# Mutations in a minibinder against a zinc ribbon domain-containing protein

The target was a zinc ribbon domain-containing protein from Gammaproteobacteria.

Target sequence: MGSYLGYRCSACGYEEAQMGIGSGRQAGHALVLYHCYLCKSVGSAWKVEGQEPRCSYCYHPDIHILDIETRNIECPKCGEPAKFFPKEGEWE

Starting minibinder: NKRKEWRIDLNIFLDELDIEMDRLFKELIKSKELERKFREIMQRVRNRVMYYTNYFMRNYPELSSEEFAEIIEKLQKKPAKFFKKMLKVLKN

The predicted pose of the binder on its target:
């Protein structure tokens, strides 16, 4: 079972409303958090065994994968501190 | 065969995704707030892709890592092309 996060920067208004994280039903599939340097965004992407995740917006392979516990990162748009927050719902 | 069934479903979802992205592009080019509309559209597309991937996880738990990776690759490439198309509108 996986969960959802949102991301919001109060300084510039950048927002990602919903990102899935965690493991699904199969152990070899997980959603991981990242920030993408090309489109300057945060998001989540599928990590599948033997394959590298890519940006879920622009498909750029050179993304920075965040530790599962990371909740505070500098806003990709303006650089000010911001955080991920829990969202309701689950995914399978 | 289950392999044919999931590929049939995938093709249907890819066609639906194409139709939805065409509709959303028309919304973008008519908008007075391009950047805000762009972010809204990208979130809607990402949510639809997540809905489709959850469908495969729920209905085809036996998929191999390679099969799931193929599904994810195909579902992400179309939105990436769409993203580039929308960026050209924003640059004008």
């Amino acid at each position: 079972m996986g969960s959802y996060l949102g991301y919001r920067c109060s300084a510039c208004g950048y927002e990602e409303a919903q990102m899935g994280i965690g493991s699904g039903r199969q152990a070899g599939h997980a959603l991981v958090l990242y920030h993408c340097y090309l489109c300057k965004s945060v998001g989540s992407a599928w990590k599948v065994e033997g394959q590298e995740p890519r940006c879920s917006y622009c498909y750029h392979p050179d993304i920075h994968i965040l530790d599962i516990e990371t909740r505070n990162i500098e806003c990709p748009k303006c650089g000010e501190p911001a955080k991920f927050f829990p969202k309701e719902g689950e995914w399978e | 065969n289950k392999r044919k069934e999931w590929r049939i479903d995938l093709n249907i979802f890819l066609d639906e995704l194409d139709i939805e992205m065409d509709r959303l592009f028309k919304e973008l080019i008519k908008s007075k707030e391009l950047e805000r509309k762009f972010r809204e559209i990208m979130q809607r597309v990402r949510n639809r892709v997540m809905y489709y991937t959850n469908y495969f996880m729920r209905n085809y738990p036996e998929l191999s890592s390679e099969e799931f990776a193929e599904i994810i690759e195909k579902l992400q490439k179309k939105p990436a092309k769409f993203f580039k198309k929308m960026l050209k509108v924003l640059k004008n």

All structures and binding effects described here were computed, and none was measured.

## Ile72→Ala

The binder mutation Ile72→Ala ranked lower than the starting design, which remained the current lead. Ile72, in the third helix, had rested against the target's Trp46, and with alanine there the complex could not be modelled reliably. A branched hydrocarbon side chain is well suited to covering an indole ring, so cutting it back to a methyl group probably removed a useful hydrophobic contact.

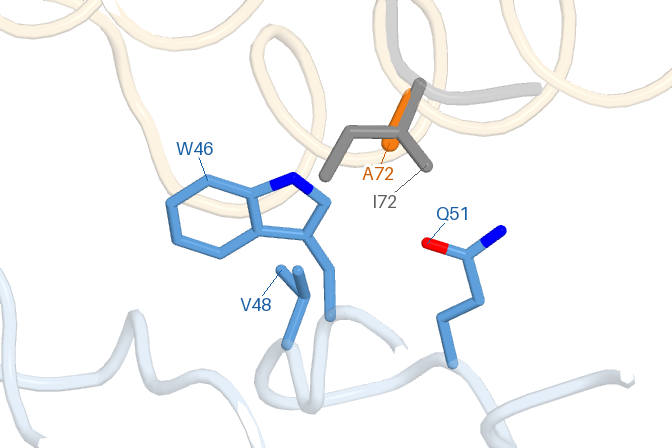
Ile72→Ala near the target's Trp46, Val48 and Gln51, with the old side chain in gray, the new one in orange and target residues in blue. Here and below, any dashes link polar atoms that lie close in one sampled model; the description keeps to bonds found in a majority of the models.

## Phe83→His

Phe83→His, further along the third helix, ranked far higher, and this mutant became the current lead. Phenylalanine had lain against the target's Cys39 and Cys58, whereas histidine only grazed these residues and Tyr57. The new contacts formed in the binder's second helix: Gln43 hydrogen-bonded to the backbone of target Glu15, Arg46 met target Ser56, and Thr53 hydrogen-bonded to target Trp46. The smaller, more polar ring may have suited the cysteine-bearing loops better and allowed the neighbouring helix to settle more closely.

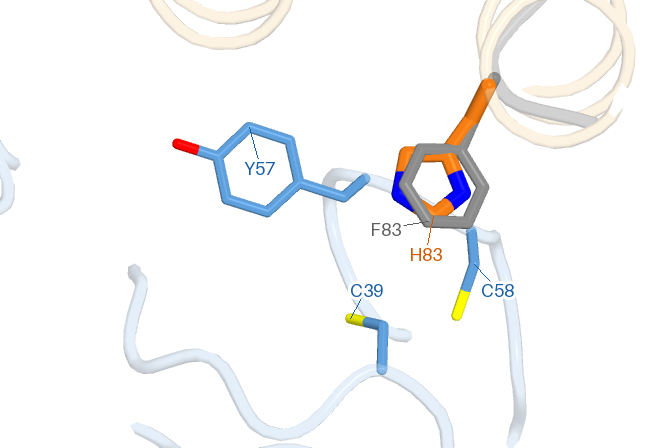
Phe83→His beside the target's Cys39, Tyr57 and Cys58.

## Thr53→Gln

The predicted effect of Thr53→Gln, in the second helix, was positive, and the mutation was carried forward with His83. Threonine had both touched the target's Trp46 and hydrogen-bonded to it. Glutamine kept the contact, while the hydrogen bond passed to the binder's Asn54. Binder Met57 lost its contact with target Gln26, as did binder Lys77 with target Tyr59. Glutamine is longer and favors a helix more than β-branched threonine does, which may have made this a better arrangement around the indole.

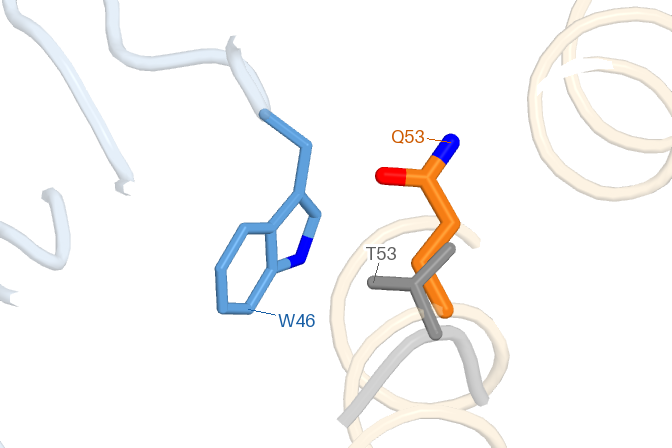
Thr53→Gln next to the target's Trp46.

## Ala69→Leu

Ala69→Leu was expected to reduce affinity sharply and was discarded. The methyl group of Ala69, in the third helix, had sat against the target's Gln51, and the leucine mutant gave no dependable model of the complex. The likeliest reading was that the helix passed too close to this target loop to accommodate a bulky side chain.

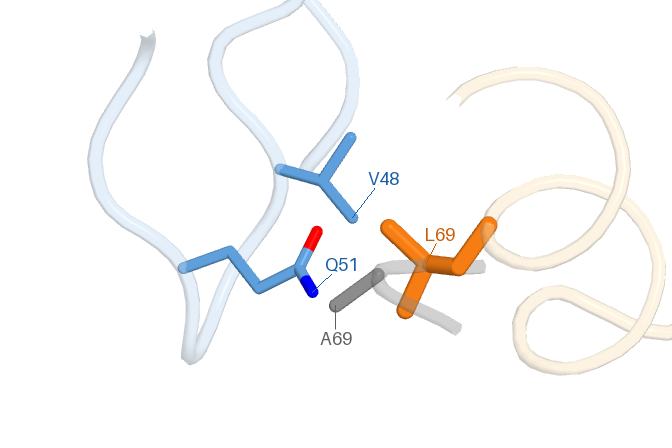
Ala69→Leu near the target's Val48 and Gln51.

## Pro61→Val

With Pro61→Val, the binder ranked far lower than the current lead. Pro61 lay in the loop between the second and third helices, where its backbone hydrogen-bonded to the target's Gln26. Valine retained only a faint contact with that residue. The losses extended into the second helix, where Gln43 gave up its bond to the backbone of target Glu15, and Arg46 and Met50 parted from target Ser56 and Leu31, respectively. Proline's ring restricts the backbone, and it probably held the loop in a shape that helped seat the whole binder.

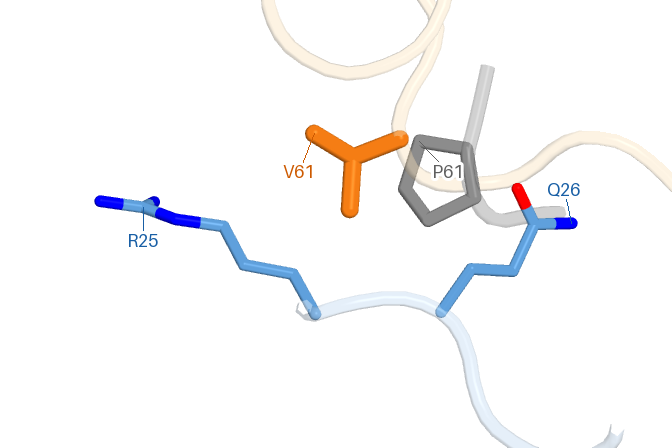
Pro61→Val beside the target's Arg25 and Gln26.

## Ile29→Leu

The Ile29→Leu mutant ranked higher and became the current lead, retaining Gln53 and His83. Neither side chain at this first-helix position made lasting contact with the target. Nevertheless, binder Arg46 gained a hydrogen bond to the backbone of target Val42, and the backbone of binder Arg58 gained one to target Arg25. The effect was presumably indirect, perhaps a shift in how the binder's helices fitted together.

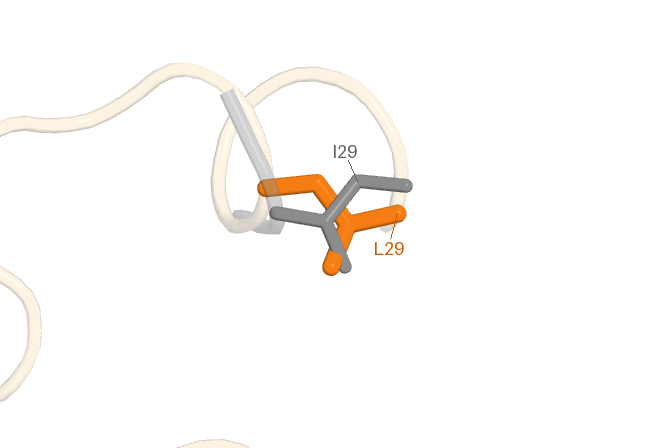
Ile29→Leu, with no target residue close enough to be drawn.

## Gln76→Gly

Gln76→Gly had a negative predicted effect and was not kept. From the third helix, glutamine had reached the target's Ser56 and Tyr59, but glycine scarcely met the tyrosine. Binder Asn54 gained contact with target Trp46 and binder Lys77 with target Tyr59, and a backbone hydrogen bond joined binder Ala80 to target Tyr57. These gains evidently did not compensate. Removing the side chain probably left part of Tyr59 uncovered, and glycine may also have loosened the helix.

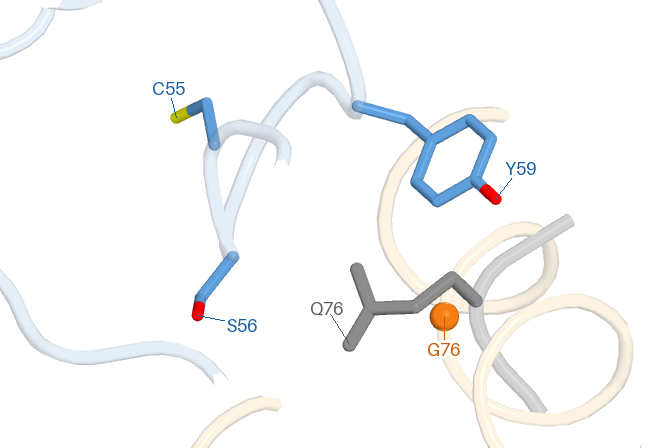
Gln76→Gly near the target's Cys55, Ser56 and Tyr59.

## Ser65→Leu

A large reduction in affinity was predicted for Ser65→Leu, so serine stayed. Near the start of the third helix, it had only skimmed the target's His29, Val48 and Glu49. Leucine pressed against His29 and Val48, while binder Met57 gained contact with target His29 and binder Lys77 with target Tyr59. However, the backbone bond from binder Arg58 to target Arg25 disappeared, along with the contact between binder Glu73 and target Tyr59. The added bulk may have displaced the binder, or the helix may have lost the capping that serine often provides at its start.

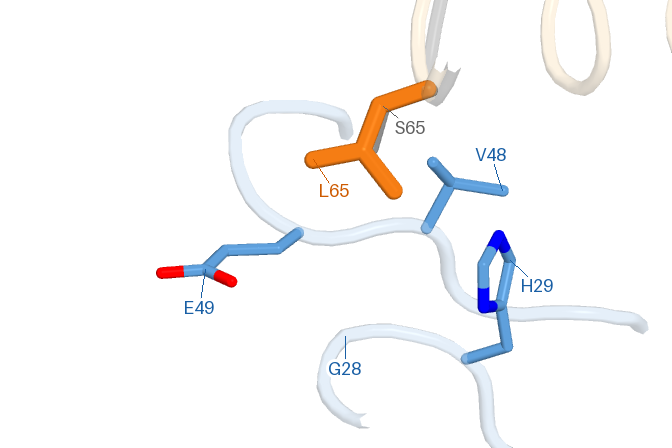
Ser65→Leu beside the target's Gly28, His29, Val48 and Glu49.

## Arg58→Lys

Arg58→Lys ranked about level with the current lead, which was retained. Arg58, late in the second helix, had hydrogen-bonded through its backbone to the target's Arg25. Lysine lacked this bond and made only glancing contact with target Arg25 and Glu92. The bond therefore seemed dispensable, at least when a long, positively charged side chain was preserved.

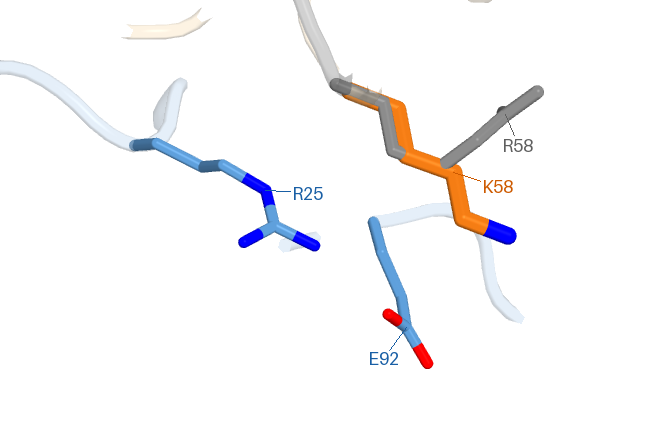
Arg58→Lys near the target's Arg25 and Glu92.

## Trp6→Ile

The predicted effect of Trp6→Ile was neutral, and it was not adopted. Neither residue at this first-helix site engaged the target consistently, and the only gain was a distant contact between binder Asn54 and target Trp46. The large aromatic ring apparently contributed little to recognition.

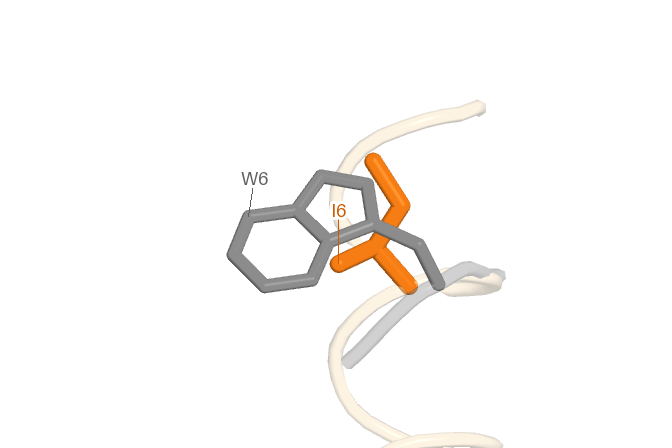
Trp6→Ile, with no target residue within drawing range.

## Ala69→Gly

Ala69→Gly was expected to leave affinity essentially unchanged, and the current lead kept its alanine. By this stage Ala69 only brushed the target's Gln51, and glycine did the same. The backbone of binder Ser65 gained a hydrogen bond to target Gln51, while binder Arg58 exchanged its bond to target Arg25 for contact with target Glu92. Together with the leucine mutant, this suggested that position 69 mainly needed to be small.

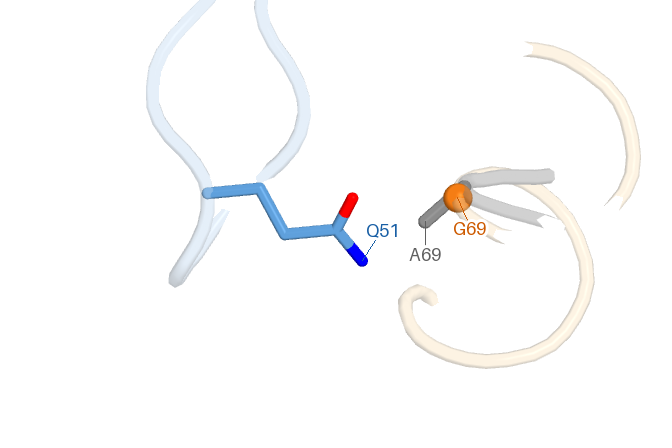
Ala69→Gly next to the target's Gln51.

## Phe68→Tyr

The Phe68→Tyr mutant ranked neither clearly higher nor lower and was set aside. Phenylalanine, in the third helix, had nestled among the target's Gln26, His29 and Val48. Tyrosine kept only the His29 contact, while binder Asn54 came against target Trp46. The site appeared to tolerate an added hydroxyl on the ring without benefiting from it.

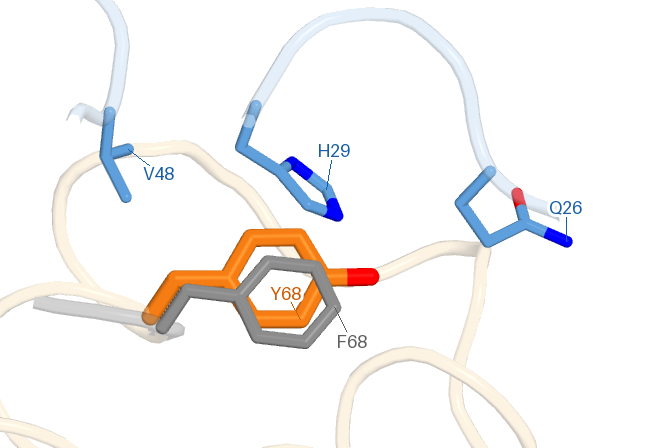
Phe68→Tyr among the target's Gln26, His29 and Val48.

## Met42→Ala

For Met42→Ala, the predicted effect was negligible, and methionine was retained. Both residues lay against the target's Tyr57 from the second helix, although in the mutant binder Arg46 lost its hydrogen bond to the backbone of target Val42. Since a methyl group maintained the tyrosine contact, the outer part of methionine probably added little.

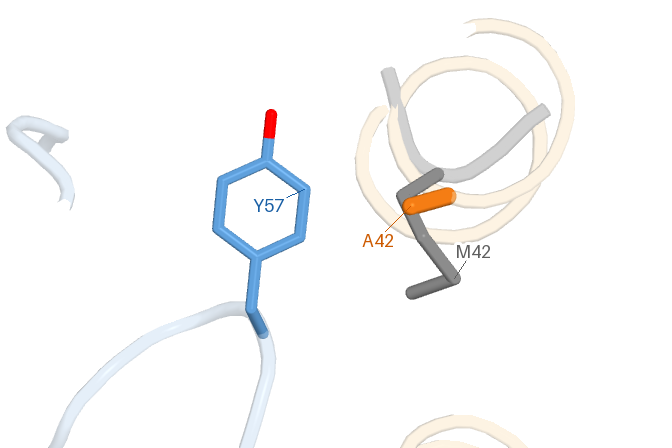
Met42→Ala beside the target's Tyr57.

## Arg58→Asp

Arg58→Asp ranked far lower, leaving the current lead in place. Where arginine's backbone had bonded to the target's Arg25, aspartate yielded no trustworthy binding arrangement. Loss of that bond alone was an unlikely cause, because the lysine mutant had also lost it. More plausibly, the negative charge was repelled by the target's nearby Glu92, or the short side chain, which is poorly suited to helices, disturbed the binder.

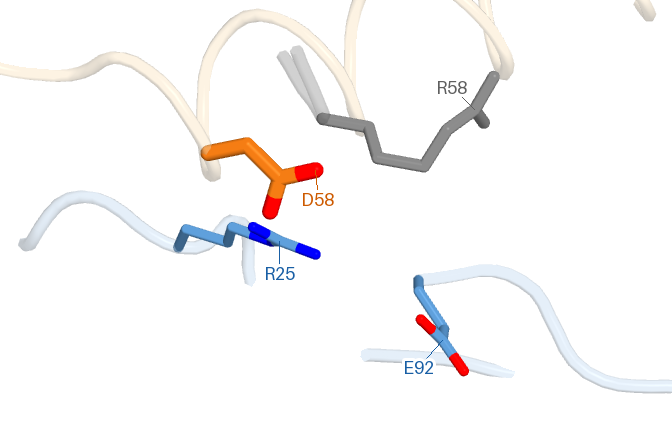
Arg58→Asp, with the mutant laid onto the earlier design's pose, near the target's Arg25 and Glu92.

## Arg39→Asn

No appreciable change in affinity was expected from Arg39→Asn, and it was not carried forward. Neither residue at this second-helix position held a persistent contact with the target. Binder Arg46 switched its backbone partner from target Val42 to target Gln18, which suggested that either hydrogen bond could serve.

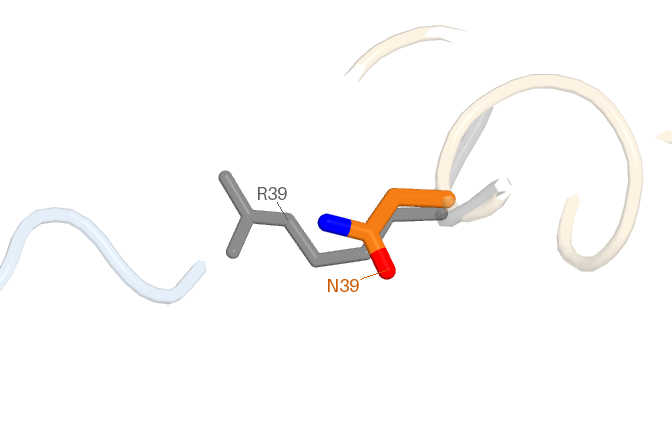
Arg39→Asn, with no target residue near enough to be shown.

## Gln76→Asn

Gln76→Asn ranked about the same as the current lead and did not replace it. The shorter amide lost the target's Ser56 but still leaned on Tyr59, and binder Arg46 lost its bond to the backbone of target Val42. Set beside the glycine mutant, this pointed to Tyr59 as the more important partner of position 76.

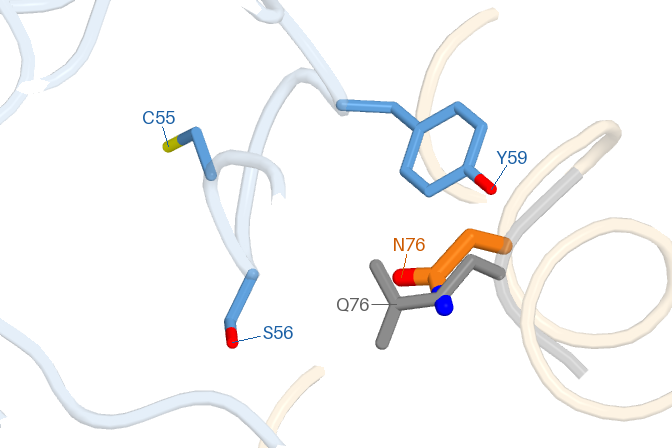
Gln76→Asn near the target's Cys55, Ser56 and Tyr59.

## The resulting design

The best design combined Ile29→Leu, Thr53→Gln and Phe83→His. It ranked far higher than the starting design, and its interface was modelled with confidence.

Final sequence: NKRKEWRIDLNIFLDELDIEMDRLFKELLKSKELERKFREIMQRVRNRVMYYQNYFMRNYPELSSEEFAEIIEKLQKKPAKFHKKMLKVLKN

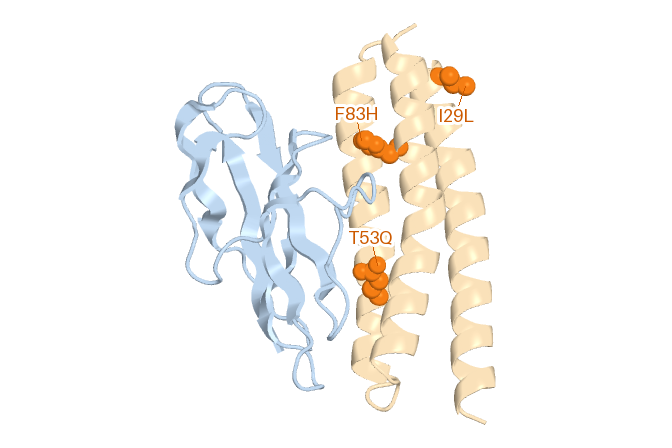
The whole final complex, with the target in pale blue, the binder in pale orange and the side chains that differ from the start as orange spheres.

## What the predictions favor against this target

The modelled interface was carried by the binder's second and third helices and the loop between them. Around the target's Trp46, the predictions favored a substantial hydrophobic side chain at binder position 72 and glutamine over threonine at 53, accompanied by Asn54 and Met57. In the loop they favored Pro61, whose backbone, like that of Leu63, bonded to target Gln26. Either aromatic residue tried at 68 served beside target His29, and either amide at 76 served against target Tyr59. Histidine was strongly preferred to phenylalanine at 83, and leucine to isoleucine at 29, away from the interface.

Binder Arg46 formed a salt bridge with target Glu16 and hydrogen-bonded to target Tyr57, while binder Met50 covered target Leu31. Neither was mutated, so their importance was inferred from structure alone. Binder positions 6, 39 and 42 tolerated the smaller residues tried.

The predictions favored keeping positions 65 and 69 small and position 58 long and positively charged. The choices to avoid were leucine at 65 or 69, aspartate at 58, valine at 61, alanine at 72 and glycine at 76.